The starting design was a 91-residue minibinder that laid two helices across the ESX secretion-associated protein EspG from Streptomyces. All structures and binding effects described here were computed, with none measured at the bench.

Target sequence: MASPEMYTAPGIVPLDLSAVAVGDDIAGYVDAGSILAFLPAVTEQHRSDVLHSVLFAQRRADRECARFGNPRQWLVSYRRALDEMGWNASPLGAPGPVSGAGPLDHVLLEALQSAEVPDDQRAALGGALAAEMALPDNAPAAEIFEGASHKRKNALFQVATVTEHEGRVVMNGGVFWLTADYFAHLLQLDVAASHSLTAAVGPMRLNDVVYAQVRDRVMEKVARG

Starting binder: MIILKSSNIKLKAKSGNKKYVAELIKVLKIVEKLSDDPEEVKKLIKKYYKKYFEAIKNGESKDVVYFYYDILKFLLFYLKNGGDAEVRLKR

Backbone model:
């Protein structure tokens, strides 16, 4: 089991999924405005690569664009950062409305089902979302995710699952945004059409050869904050 | 409406309602003998994660899938908060 210190950077905090695991371990993390669930086959190196690159891309996009004031332009910046590090993030180029009503965590899981994310991956993300929602308000993961995912009436955040097959890393998920009159806790929101939930969802593949060339620089930059 | 086994207690399969959540915890105390013992709560978490996963895998209806997911979610909340879980869910 990789220790939290191996993946430590300001903005990355593990979620405790030990009670959920039956046999194989799922790993969950808050990664700034993202919640990521890792399936067991993902190696420790690739788990670190995903966590650091996703954090880096969010920070790059935040520097270039207001996350909550201009979500479409933020998405362009975020996608560009991922692409530059070796991700094929082409699914992020096609945001559109998300249909559905009810608790946001349900709506997110339905969106991934509609995007054909496999059953085991959706179940793992459900566990990670449930674990985040169970946290007390002052838990580090809760403070980071709530602070990075919404401000005033705007929310922008990411959820994804991560798998690895024959050395190839895939992140299945996307970027979501919406408006609401008030957020107590993001995932507790009861979604309606007036919230205008929008997302770009799909599989994103990491070119490990490309990322290996930038890995040390990315790790150094995210460690500084 | 979904009925937990070995009981004719009826639950509303309508998530997002805080009153429904509090009722769910009360029913779990009766049907599953839910207690504050963390090891017993962890056993239930594993049970309901399995039910949730199998419901997805078997293509069960959304009502069944999210009923098990909501139970899992509230058991995780209960594990973190113990006997105060109902009070915190009312917020």

On the binder's fourth helix, I45, K46 and Y49 met the target loop around A19 and V20, while Y49, Y52, F53 and I56 surrounded the target's A123. Along the fifth helix, K62, Y66, Y69, D70 and K73 faced a polar target patch of D105, H106 and E110. Farther on, L76, F77 and K80 covered the target's A130 and A134.

Against the target, the first candidate, K46I+N81F, was predicted to perform worse than the starting design. Isoleucine at 46 touched the target loop at A21 instead of A19. Phenylalanine at 81 reached the target's P136, where asparagine had only grazed A134. These reasonable-looking nonpolar contacts did not explain the decline.

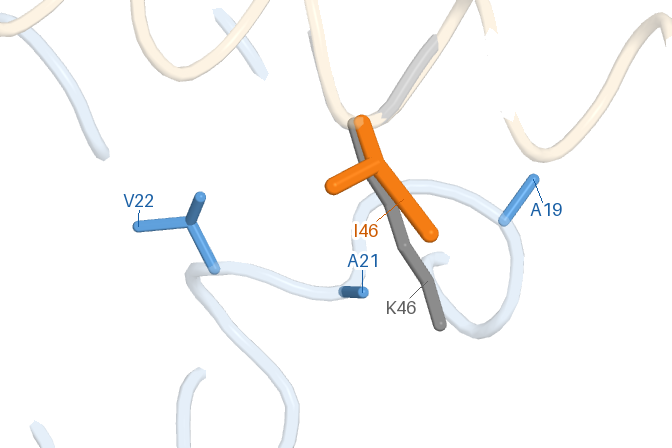
K46I beside target residues A19, A21 and V22, with the old side chain gray, the new one orange and the target's residues blue. Each close-up shows one of several predicted models, with close polar atoms joined by dashes; some don't hold up in repeat predictions, and the text doesn't count them.

Bearing K46E+Y52I+F77H, the binder was expected to bind far less strongly. It could not be placed reliably, so its new contacts were unknown. Losing the ring over the target's A123, or putting a more polar one over A134, may have weakened the packing.

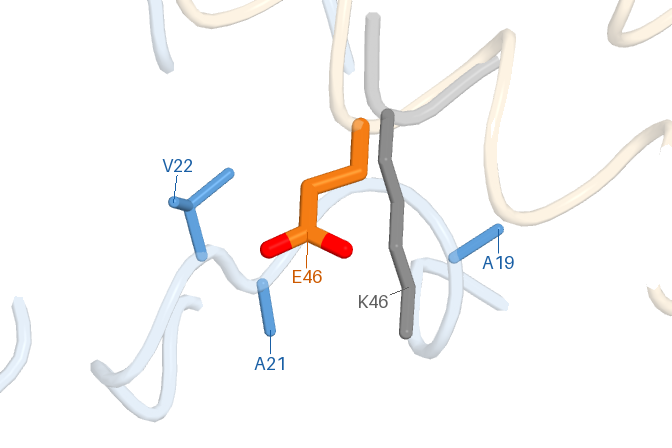
K46E near the target's A19, A21 and V22.

As for S15N+I45L+K62S, the binder ended up with worse predicted binding. Position 15 was peripheral, and leucine at 45 kept isoleucine's contacts with the target's A19 and V20. Short, neutral serine at 62 gave up the salt bridge to the target's E110, a plausible source of the loss.

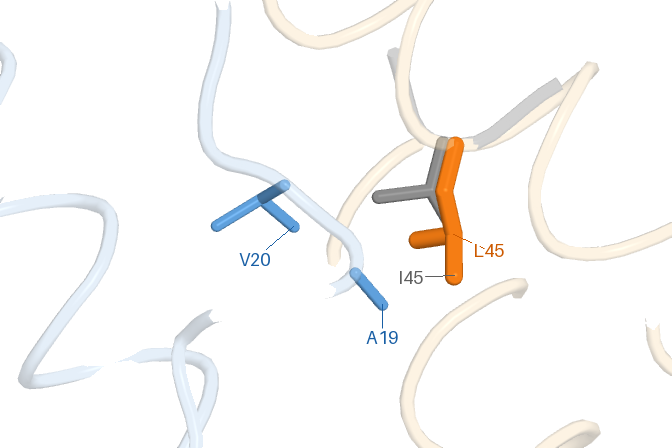
I45L against the target's A19 and V20.

The computed affinity conferred by S15E+K46E+K62I trailed that of the running best. E15 found no lasting partner, and position 46 traded the target's A19 for V22. Isoleucine at 62 again removed the pairing with the target's E110, adding to the suspicion that this positive charge mattered.

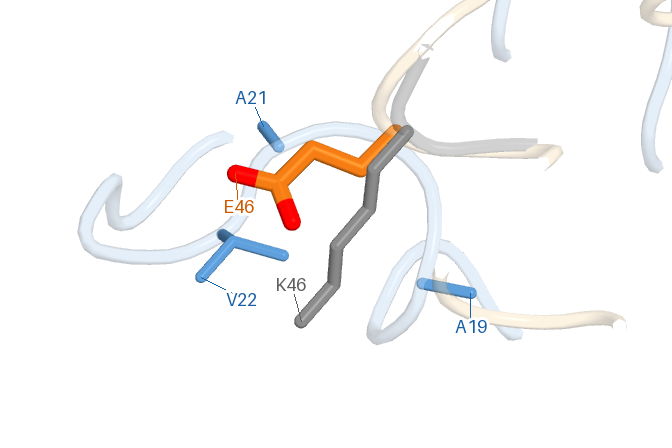
K46E alongside the target's A19, A21 and V22.

Modeling suggested that K42I+Y52R+L76V greatly loosened binding versus the running best. No dependable arrangement emerged. K42 had only brushed the target's A19, but Y52 had covered A123 and L76 had spanned V20 and A130. A charged arginine or a shorter valine may have suited those nonpolar surfaces poorly.

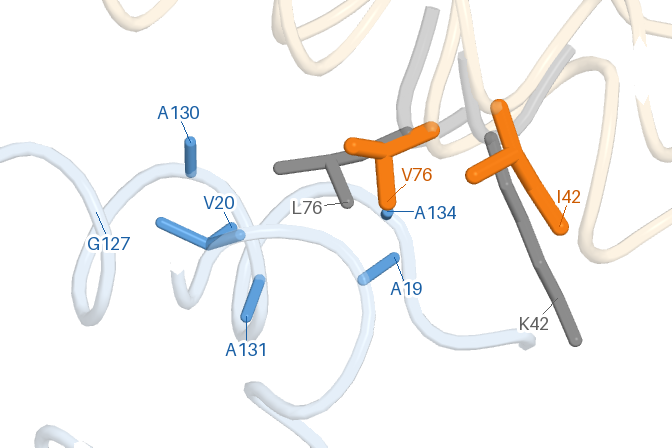
L76V and K42I laid onto the earlier design's pose, with the target's A19, V20, A130 and A131.

Next came I45K+Y69F+R88Y, predicted to bind far more weakly than the running best. Its position on the target was uncertain. R88 had lacked a stable partner, so likelier causes were the new charge beside the target's A19 and V20, or removal of the Y69 hydroxyl that had bonded to the target's D105.

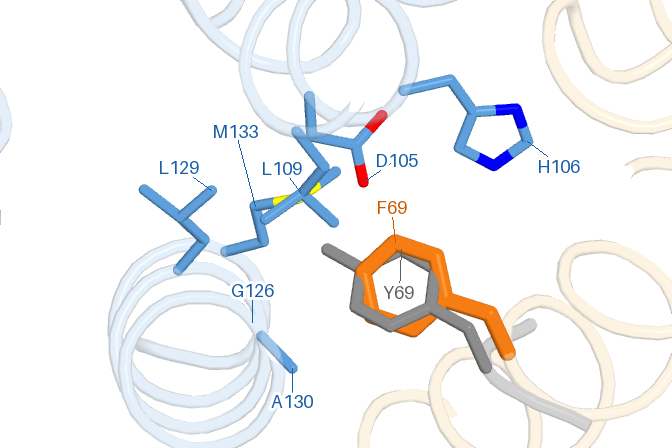
Y69F among the target's D105, H106, L109 and G126.

Against the target, F53W+K62F+F77L performed far worse than the running best in the prediction. W53 still lay on the target's D120 and A123, and L77 on A134. F62 exchanged the E110 salt bridge for contact with the target's Q113, while the binder's Y49 slipped off A123, perhaps crowded by tryptophan.

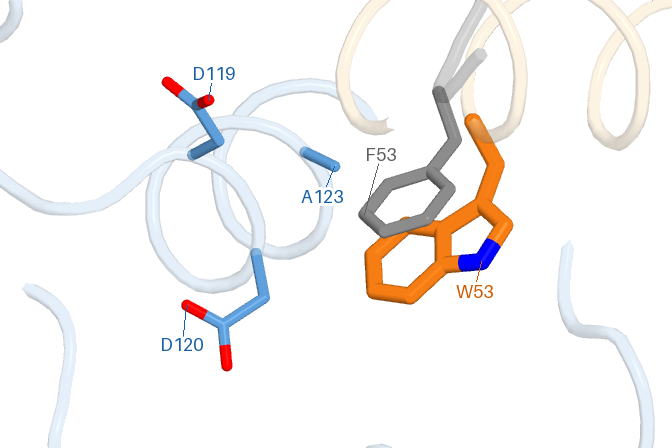
F53W beside the target's D119, D120 and A123.

Bearing I9N+K80Y, the binder was predicted to bind more strongly. Where I9 had made no lasting contact, asparagine hydrogen-bonded to the target backbone at A134 and L135 and touched P136. Tyrosine at 80 replaced a salt bridge to the target's D16 with a bond to its backbone, and rested on A131, A134 and L135. Either could have helped by pairing a hydrogen bond with broader packing. Both were carried forward in the new running best.

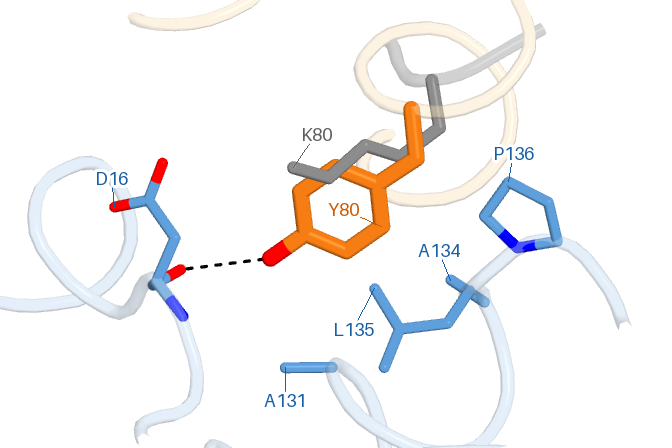
K80Y with the target's D16, A131, A134 and L135.

As for Y49F+D70L, the modeled binder ended up binding far worse. F49 kept its packing on the target's V20, V22 and A123 but lost a hydrogen bond to the A123 backbone. Leucine could not reproduce D70's hydrogen bond to the target's H106. This candidate alone could not separate the two losses.

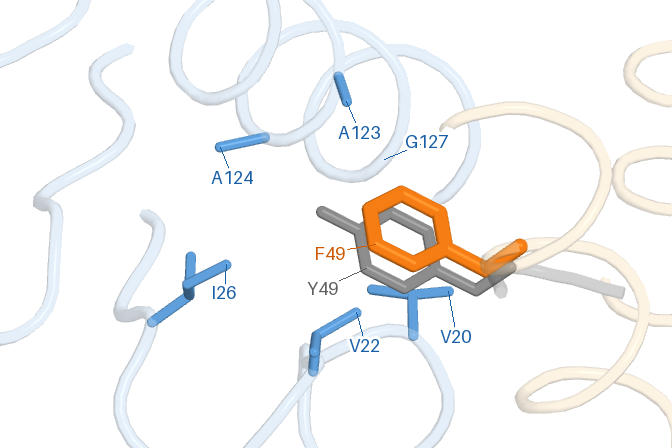
Y49F among the target's V20, V22 and A123.

The predicted affinity conferred by S15L+L76F roughly equaled that of the running best, and the pair was not kept. Position 15 stayed clear of the target, while phenylalanine at 76 covered the same target residues as leucine: V20, A130 and A131. That nonpolar patch apparently had room for a ring.

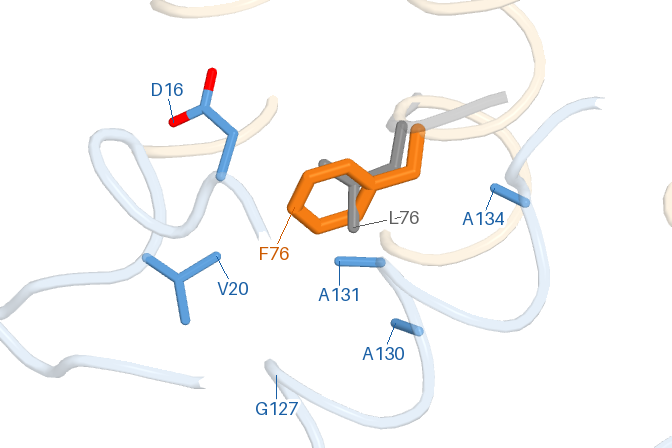
L76F facing the target's V20, A130 and A131.

The modeled complex suggested that F53M+L72Y+N81L loosened binding sharply. Methionine at 53 kept the target's A123 but left D120, and the bulkier tyrosine at 72 moved from the target's A130 to V20 and G127. Leucine at 81 lost asparagine's hydrogen bond to the target's A134 backbone and gained nothing in return. Any of these could have contributed.

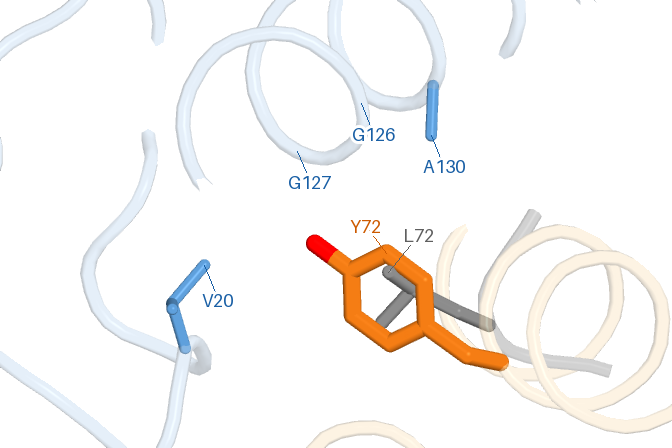
L72Y near the target's V20, G127 and A130.

The next candidate, K10E+K42I+Y66T, was expected to bind about as strongly as the running best, which stayed in place. Position 10 bonded to the target's Q188 through its backbone, so the bond survived the swap. I42 drew back from the target's A19, and T66 surrendered tyrosine's hydrogen bonds to the target's H106 and E110. The contacts left it unclear why this cost so little.

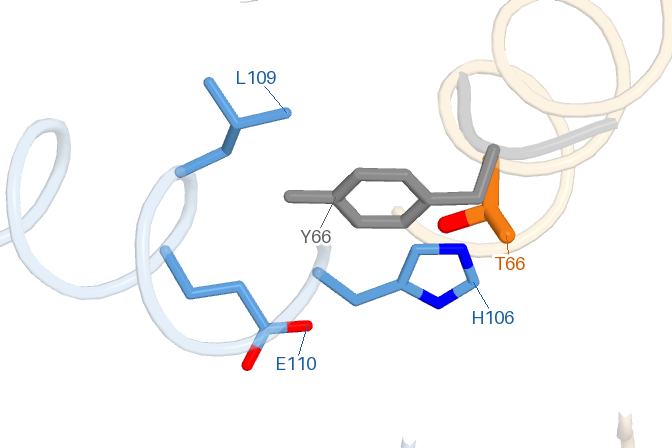
Y66T opposite the target's H106, L109 and E110.

Against the target, Y49F+L76F+N81F was predicted to perform better than the running best, and all three mutations were carried forward. F49 gave up its hydrogen bond but added the target's A21 to its packing. F76 retained the target's V20, A130 and A131, and F81 traded a bond to the A134 backbone for contact with P136. The binder's Y80 also reached that proline, and its K42 formed a salt bridge with the target's D16.

Aromatic rings suit alanine, valine and proline surfaces, yet each mutation had appeared earlier in a candidate that brought no gain. Their value probably depended on the accompanying changes, and D70L now looked the likelier culprit in Y49F+D70L.

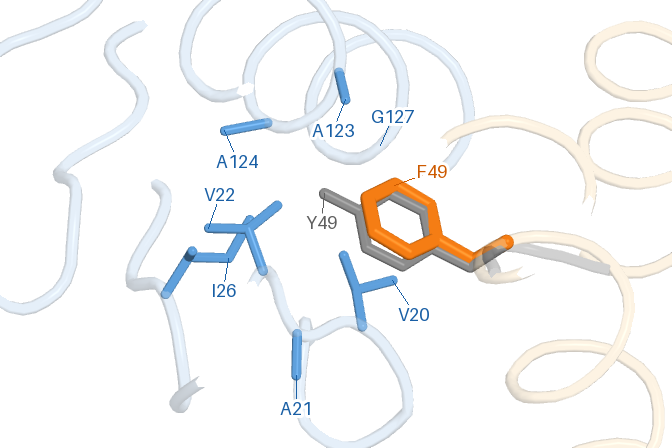
Y49F with the target's V20, A21, V22 and A123.

Bearing I56H+F81I, the binder was computed to bind far less strongly. Histidine stayed on the target's D119 and A123 and added a hydrogen bond to R122. Isoleucine at 81, however, lost the target's P136, and the binder's R88 and L89 let go of Q188, with R88 also releasing D137. The ring at 81 may have helped seat that end of the binder.

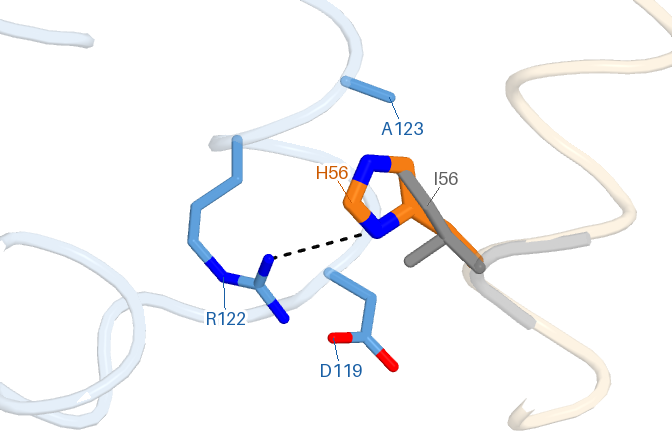
I56H beside the target's D119, R122 and A123.

As for N17Y+K46F+Y69R, predicted binding ended up far worse. Position 17 remained off the interface, and F46 shifted its packing from the target's A19 to A21. Arginine at 69 turned tyrosine's hydrogen bond with the target's D105 into a salt bridge but no longer leaned on H106. The binder's tail also lost bonds to the target's D137 and Q188, and these losses may have outweighed the new charge pair.

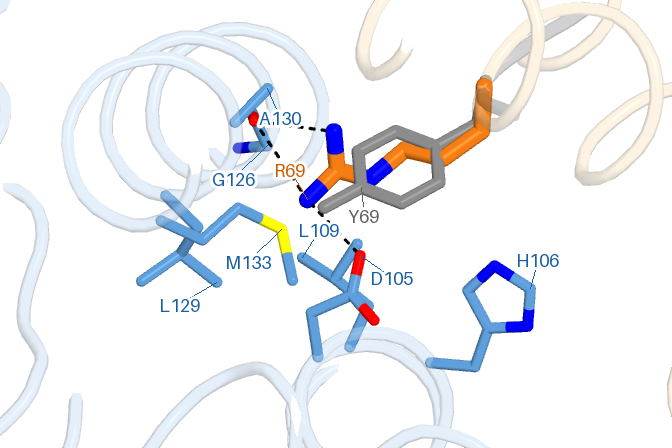
Y69R among the target's D105, H106, L109 and G126.

The expected affinity conferred by F49Y+D70E+K73E fell far below that of the running best. The complex could not be modeled with confidence. Tyrosine at 49 had been tolerated before, which pointed toward the other mutations. E73 put a negative charge where lysine had paired with the target's D105, and E70 lengthened the side chain that had bonded to H106.

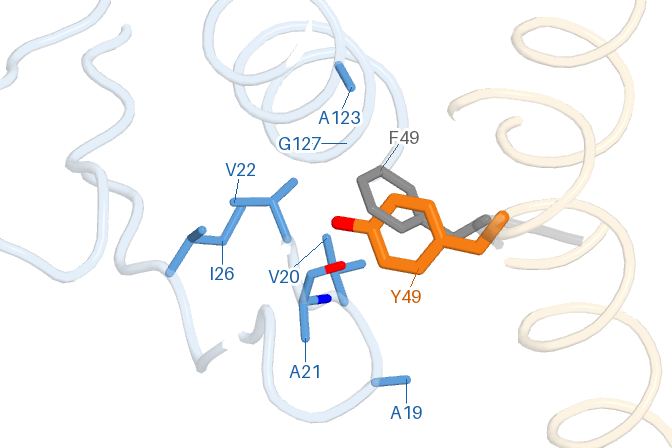
F49Y laid onto the earlier design's pose, with the target's V20, A21, V22 and A123.

The best design overall carried I9N+Y49F+L76F+K80Y+N81F and was predicted to bind far better than the start.

Final binder: MIILKSSNNKLKAKSGNKKYVAELIKVLKIVEKLSDDPEEVKKLIKKYFKKYFEAIKNGESKDVVYFYYDILKFLFFYLYFGGDAEVRLKR

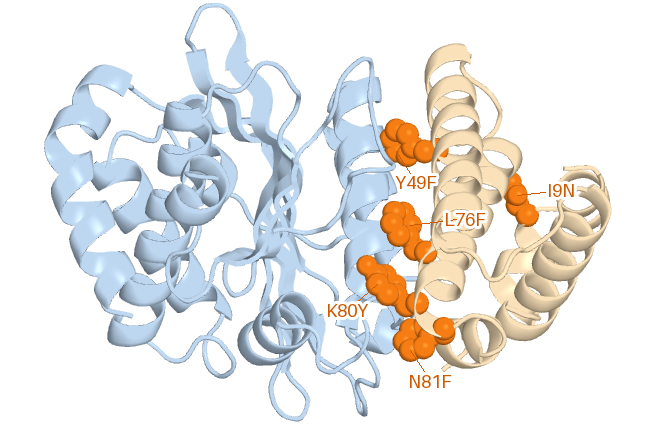
The whole final complex, with the target pale blue, the binder pale orange and side chains that differ from the start as orange spheres.

The predictions favored a binder that covered EspG's small nonpolar residues with aromatic rings: F49, Y52 and F53 around the target's A123, and F76, F77, Y80 and F81 along its stretch from A130 to P136. Leucine served comparably at 76 in an earlier background, and the gains came only in combinations.

They also favored matched polar partners, with the binder's lysines at 62 and 73 facing the target's E110 and D105, tyrosine at 69 bonding to D105, and aspartate at 70 bonding to H106. The tail arginines at 88 and 91 held the target's D137 and Q188, while position 66 seemed more forgiving. As far as grouped mutations could show, the things to avoid were removing or reversing those charges, replacing the rings at 52, 53, 69, 77 or 81, and bringing charge onto the nonpolar surface at 45 or 52.